# A minibinder against ribosomal-protein-alanine N-acetyltransferase

The target is ribosomal-protein-alanine N-acetyltransferase from Paenibacillus sp. UNC496MF. Its site combines a positively charged helix with strands and loops where glycines lie among charged and hydrophobic side chains.

Target sequence: MFTLATARLELVPAHSGLSPDYSPYVQERKHIVRHLAKVKADPDELGWGVWLVVDRAANEVVGDIGFKGKPAEARTVEAGFGFLPAARNQGFATESVRALMEWAFATGRVDAVTAECLVDNQASARVLEKLGMTRTGSNAEMVYWALAAPTGNPAAT

Starting sequence of the helical, 89-residue binder: SIYSLSWEALEELFSELAEEIAEELEKLAKNPAKRRARRYFVAVFSRIFRRYRAVRERARGGEDPEKTRRELAELVEELSRLLFRLEYA

Predicted structure:
Amino acid sequence: MFTLATARLELVPAHSGLSPDYSPYVQERKHIVRHLAKVKADPDELGWGVWLVVDRAANEVVGDIGFKGKPAEARTVEAGFGFLPAARNQGFATESVRALMEWAFATGRVDAVTAECLVDNQASARVLEKLGMTRTGSNAEMVYWALAAPTGNPAAT
Amino acid sequence: SIYSLSWEALEELFSELAEEIAEELEKLAKNPAKRRARRYFVAVFSRIFRRYRAVRERARGGEDPEKTRRELAELVEELSRLLFRLEYA
């Protein structure tokens, strides 16, 4: 079982052996439970769904981030992130999603990460901008974003 | 892969995702600041459901079973993506 570490955070991919300390967070969030079943059915999905964001100093789950599923033919993954109200506006979203995207690109399986946010969600838009993502389109309600894999990708031919 | 599932399995999955989406929309309804966002997500969900009804009607009318099964799989994937958006809205 692997995790990712940042200056303040530990990122724990959701799996069946999660610490019981995380149960209060997990049991209220059906998307995490559904992802656990997906990984059980297909172990290659591990790391391509939900990651718990743990504040190491407090040993508390402060949010979750992740992807909509493993890379497919398009070699893209869609990212999402959500944090408890008390954990917002501390740079945790940017810090954690940056580390996760770096991990995803390092696998050699991903050519781009995409994301979406509502047009009026300025907090999410600022996170995506800080991550270096660029707007690829919009409609009246949604803004669409992408970040291409860095040049010099080890898997590139 | 959802593209290898039977019609019956795809309809069951569609129904399960639709129920989860309805639950998330109900949570969103409790937050007045999210009223516009909720209306948008309801519109997207309604569009997917209308397409589902059309595909089901074509399948019942005997249209190409493999084509309609693949279309249903595409709709299941669209619902799954909508649920992902709602969980992080």

Initially, binder helix 1 pairs glutamates with target K30 and R34, helix 2 rests against target L118, E141 and M142, and helix 3 lays F84 and Y88 across the strands around target G80.

All structures and outcomes here are computed predictions, with nothing measured at the bench. Each trial mutates the parent sequence, the best binder so far, and is compared with it; mutations carry forward only from a favorable trial.

Trial 1. F41->Y, V55->I and Y88->W are together computed to be unfavorable. On helix 3, tryptophan keeps the hydrogen bond to target D64 and adds one to its backbone, but binder F84 loses target G80. On helix 2, position 41 still meets target L118 and position 55 stays outside the interface. These contacts do not clearly explain the decline.

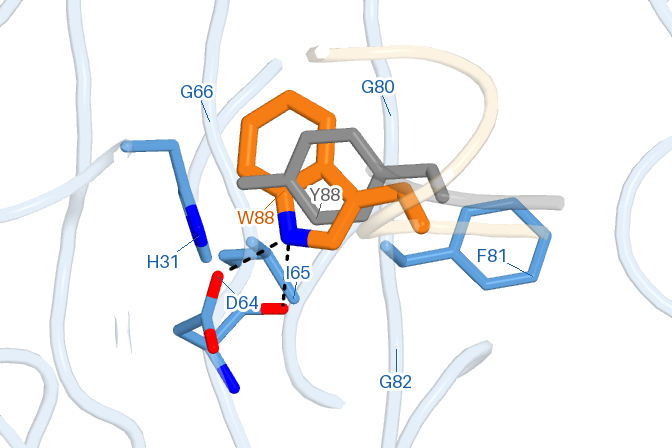
Binder Y88->W near target D64, G80 and F81, with the old side chain gray, the new one orange and target residues blue. These views use one predicted model apiece and draw its polar contacts as dashes; the text goes by what most predictions agree on, which may be fewer bonds.

Trial 2. The combination of E20->L, E77->Q and R85->N is computed to be strongly unfavorable. The original side chains form salt bridges with target R34, K68 and E116, respectively. Every replacement is neutral, so lost charge pairing is a plausible cause, although the variant cannot be placed reliably on the target.

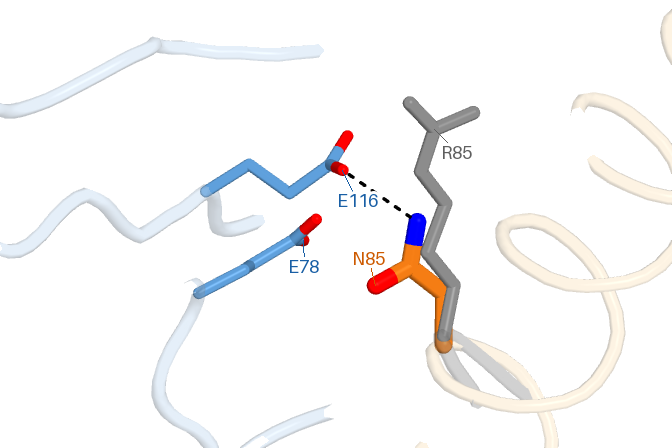
Binder R85->N beside target E78 and E116.

Trial 3. With R36->F, Y40->N and Y88->N, the result is computed to be strongly unfavorable. In the parent sequence, R36 hydrogen-bonds to the backbone of target A140, Y40 lies against target E141 and M142, and Y88 covers target G80 through G82. Asparagine probably cannot fill the space these rings leave, but the new arrangement is uncertain.

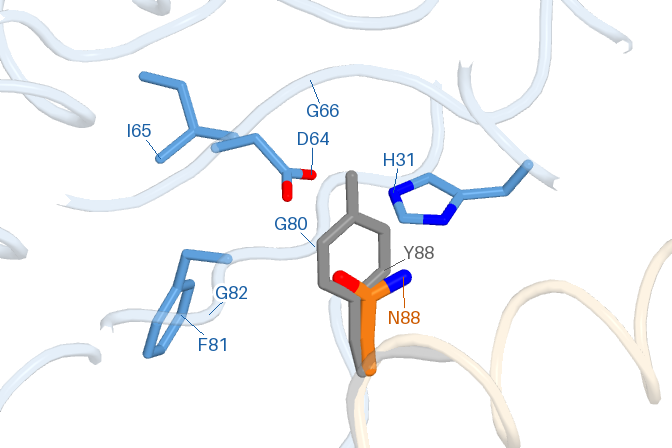
Binder Y88->N, overlaid on the parent's pose, near target D64, G80 and F81.

Trial 4. E77->I, S80->T and F84->V, all on helix 3, are computed to be highly unfavorable. The original residues all engage target K68, through a salt bridge, a hydrogen bond and ring packing. No dependable pose emerges; the beta-branched replacements may both disturb that cluster and suit the helix poorly.

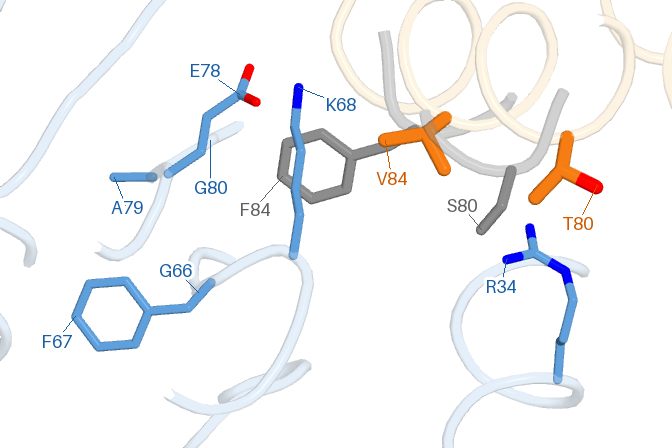
Binder F84->V and S80->T near target F67, K68 and E78.

Trial 5. Introducing A37->F, F41->V and F84->L is computed to be strongly unfavorable. Position 37 still touches target L118, while the smaller V41 loses it. L84 meets target H31 and K68 but gives up the ring's broad coverage of the strands, suggesting that reduced packing contributes.

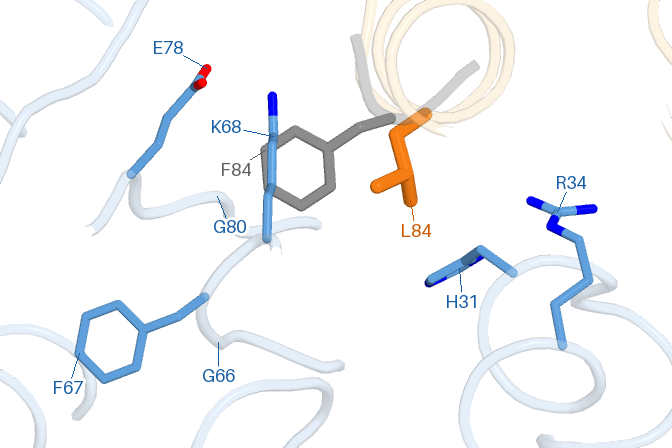
Binder F84->L among target H31, F67, K68 and G80.

Trial 6. The set E23->K, R81->H and F84->M is computed to be unfavorable. On helix 1, a salt bridge to target K30 becomes a meeting of positive charges. H81 gains a hydrogen bond to target E78, but M84 retains only target K68. Repulsion and lost packing may outweigh the new bond.

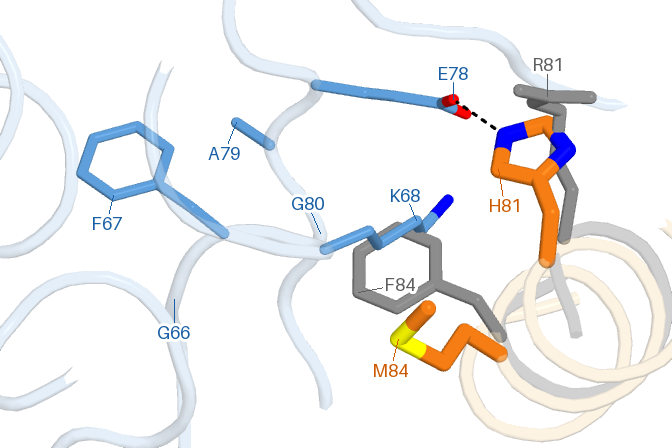
Binder F84->M and R81->H beside target K68 and E78.

Trial 7. For R36->Q, F84->Y and Y88->R, the effect is computed to be unfavorable. The new arginine forms a salt bridge with target D64 but no longer covers target G80 and G82. Y84 keeps only target K68, and Q36 loses the backbone bond to target A140. The added charge pair apparently cannot make up for these losses.

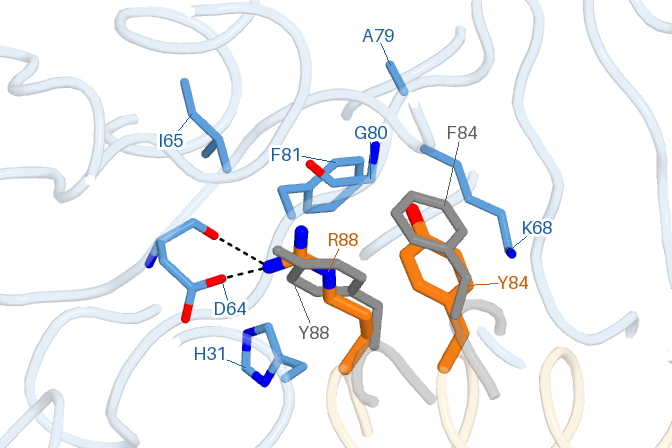
Binder Y88->R and F84->Y near target D64, K68 and F81.

Trial 8. E20->K, R36->P and Y88->R are computed to be very unfavorable. The prediction leaves the binder's placement unresolved. Possible causes include a lysine where glutamate paired with target R34, a proline straining helix 2, and removal of the ring that lay on the target strands.

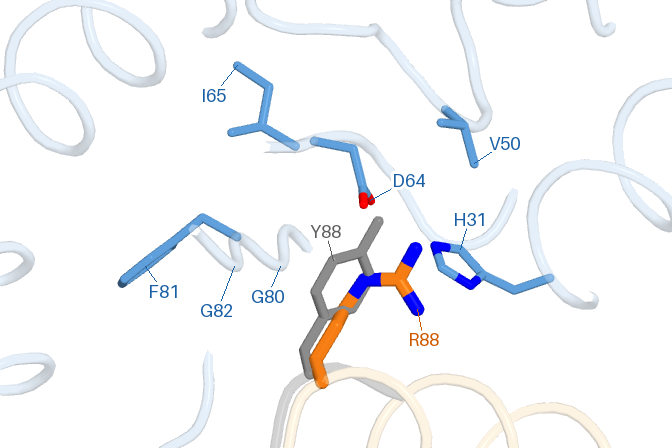
Binder Y88->R, superimposed on the parent's pose, near target D64, G80 and F81.

Trial 9. Combining R81->A, L83->I and F84->Y on helix 3 is computed to be strongly unfavorable. Position 81 remains marginal, and I83 still rests on target R34. Y84 hydrogen-bonds to the backbone of target G80 but loses the other packing of F84, while binder E87 loses its salt bridge to target R34. Accommodating the added hydroxyl may unsettle neighboring contacts.

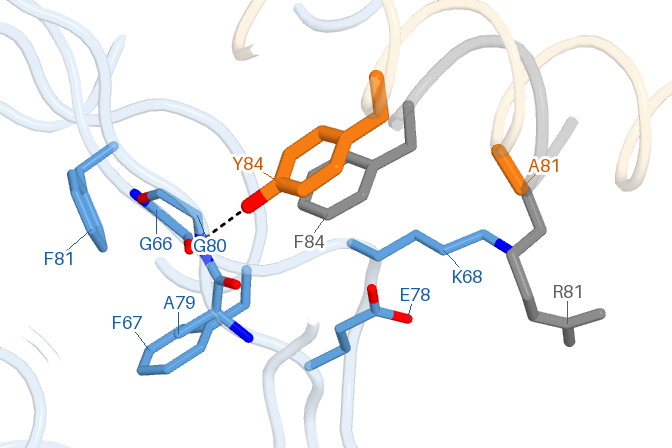
Binder F84->Y and R81->A near target K68, E78 and G80.

Trial 10. Y40->G, F84->A and E87->G are jointly computed to be highly unfavorable. They remove aromatic packing from helices 2 and 3, along with a partner for target R34. So much lost side-chain surface could explain the result, though the modelled complex is too uncertain to inspect.

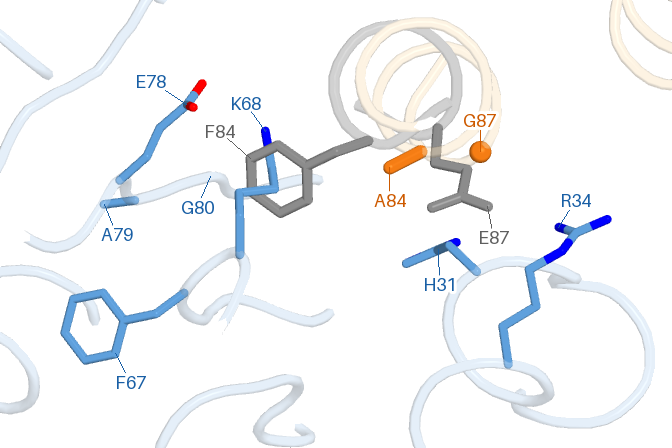
Binder F84->A and E87->G near target H31, R34 and K68.

Trial 11. The variant with S80->Q, R85->N and Y88->I is computed to be strongly unfavorable. Its position on the target is unclear. The replaced residues make polar contacts with target K68, E116 and D64, respectively, and isoleucine, with neither a flat ring nor a side-chain hydrogen-bond donor, seems a poor substitute for tyrosine.

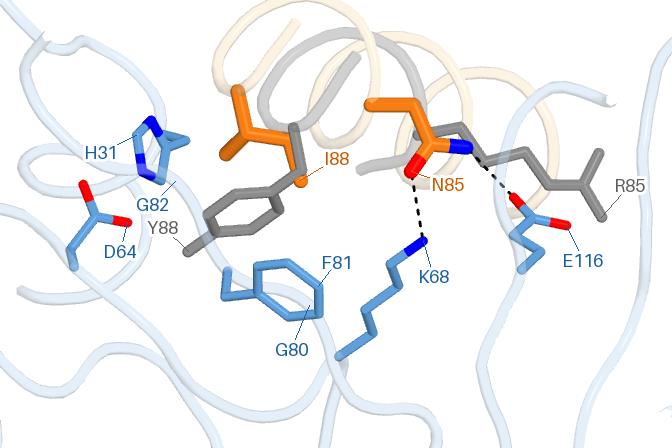
Binder Y88->I and R85->N near target D64, F81 and E116.

Trial 12. Together, F84->M, R85->E and E87->A are computed to be roughly neutral. M84 retains target F67 and K68, E85 sits near the like charges of target E78 and E116, and A87 keeps target H31 but cannot pair with target R34. Binder E16 and L17 now engage that arginine, which may offset the losses.

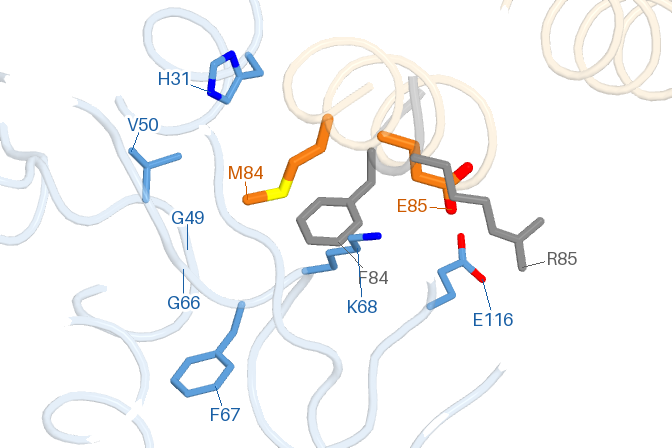
Binder F84->M and R85->E near target F67, K68 and E116.

Trial 13. R36->A, E77->D and F84->E are computed to be very unfavorable. E84 trades aromatic packing for a salt bridge with target K68, which the shorter D77 no longer reaches. A36 loses the bond to target A140, and the binder shifts. Charge pairing at 84 appears insufficient to replace what is lost.

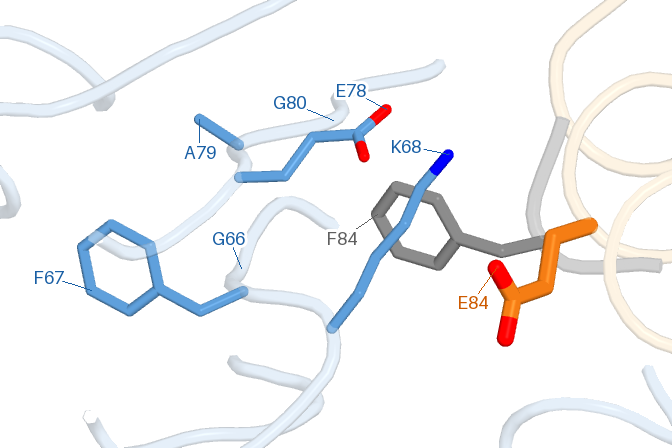
Binder F84->E beside target F67, K68 and E78.

Trial 14. The effect of Y40->S, E77->K and R81->Q is computed to be unfavorable. S40 keeps target E141 but loses target M142, and K77 has no stable partner. Q81 gains hydrogen bonds to target K68, E78 and E116, seemingly too little to repay the missing ring and salt bridge.

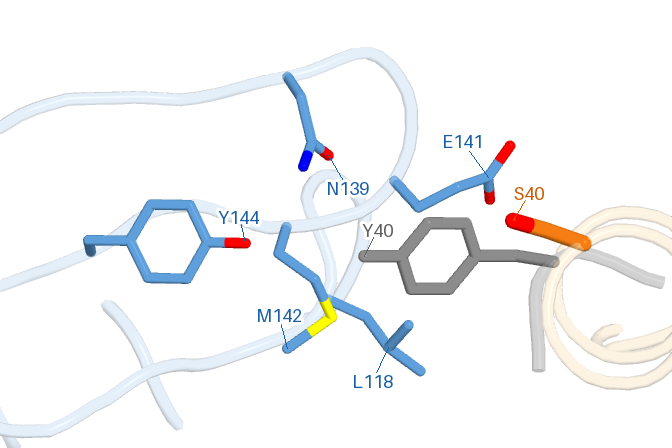
Binder Y40->S near target L118, E141 and M142.

Trial 15. Making R36->K, E77->D and F84->V is computed to be unfavorable. K36 and D77 preserve charge yet lose their holds on target A140 and K68, respectively, while V84 touches only target K68. All the replacements are smaller, so reduced reach may be responsible.

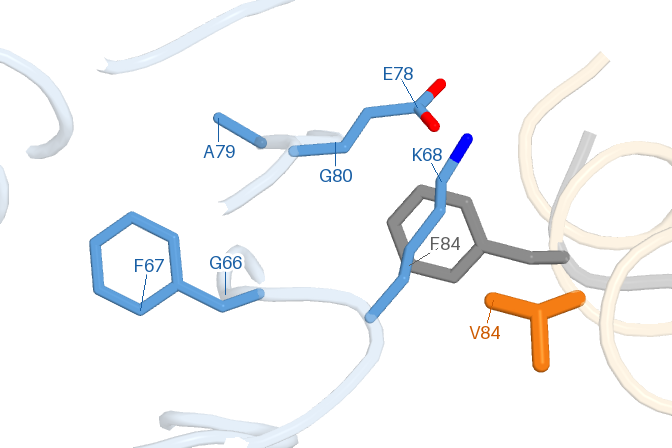
Binder F84->V near target F67, K68 and G80.

Trial 16. F41->L, E87->Q and Y88->R are computed to be strongly unfavorable as a group. They remove the rings that meet target L118 and F81 and neutralize a partner of target R34. Any of these could matter, and there is no trustworthy pose to help distinguish them.

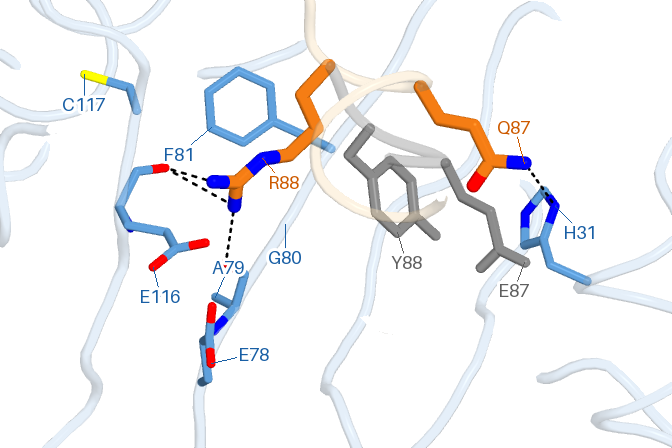
Binder Y88->R and E87->Q near target H31, G80 and F81.

Trial 17. The combination of R85->N, E87->G and Y88->W is computed to be strongly favorable, and becomes the parent sequence. The binder shifts, with W88 spreading over target H31, D64, I65, G66, K68, G80 and F81 and hydrogen-bonding to both the side chain and backbone of target D64. N85 replaces a salt bridge with hydrogen bonds to target K68 and E116. G87 gives up target R34, which binder E16 and L17 take over. Each mutation has also appeared in an unfavorable set, so context seems decisive: smaller neighbors may let the broad indole settle against the strands.

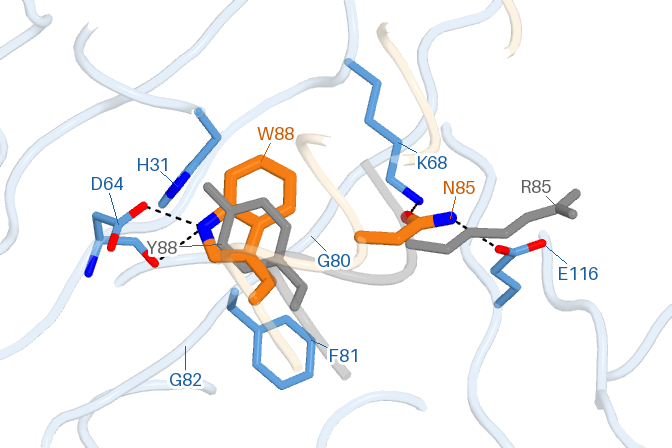
Binder Y88->W and R85->N among target H31, D64, K68 and E116.

Trial 18. Adding E24->D, R36->K and F41->Y is computed to be favorable, and all three carry forward. On helix 1, D24 turns a packing contact with target K30 into a salt bridge. On helix 2, K36 loses arginine's salt bridge to target D120 and backbone bond to target A140, while Y41 just brushes target L118, where F41 now has no lasting contact. The new charge pair may account for the gain, but it is not tested alone.

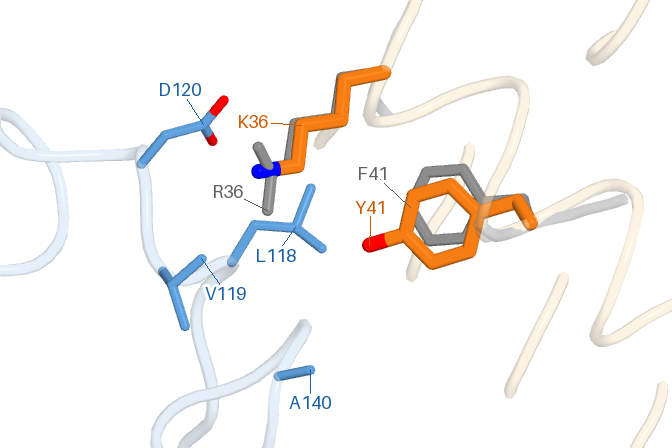
Binder R36->K and F41->Y near target L118, D120 and A140.

The best design overall comes from trial 18 and carries E24->D, R36->K, F41->Y, R85->N, E87->G and Y88->W. It is computed to be far more favorable than the start, with a confidently predicted interface.

Final sequence: SIYSLSWEALEELFSELAEEIAEDLEKLAKNPAKRKARRYYVAVFSRIFRRYRAVRERARGGEDPEKTRRELAELVEELSRLLFNLGWA

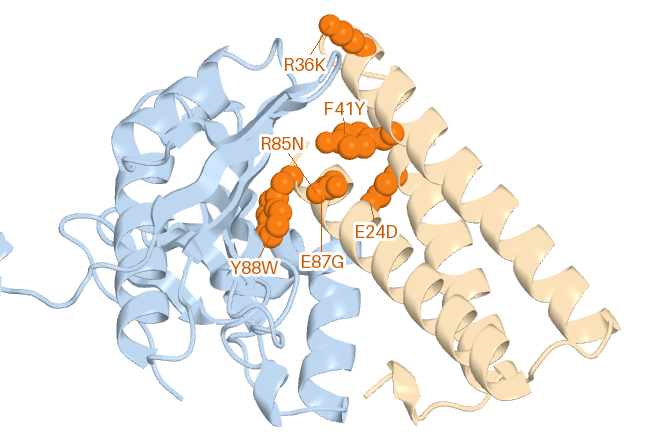
The whole final complex, with the target pale blue, the binder pale orange and side chains that differ from the start as orange spheres.

The predictions favor a large aromatic hydrogen-bond donor at binder position 88, lying over the target's glycine-bearing strands and reaching target D64. Tryptophan does best in the company of the smaller N85 and G87. Nearby, hydrophobic L83 meets the target's basic helix, F84 meets target H31 and K68, and R81 pairs with target E78 and E116. On helix 2, aromatic Y40 covers target L118, E141 and M142. Helix 1 presents a largely acidic face: E16 and E20 pair with target R34, supported by L17 packing, while E23 and D24 pair with target K30.

The predictions disfavor sets that put lysine at binder position 20 or 23, remove the ring at 40 or 88, or replace E77. Phenylalanine is the safest choice at 84, where only a set containing methionine breaks even. Because every trial changes several residues, these preferences apply to combinations, and a mutation from an unfavorable set can still be worth trying with different neighbors.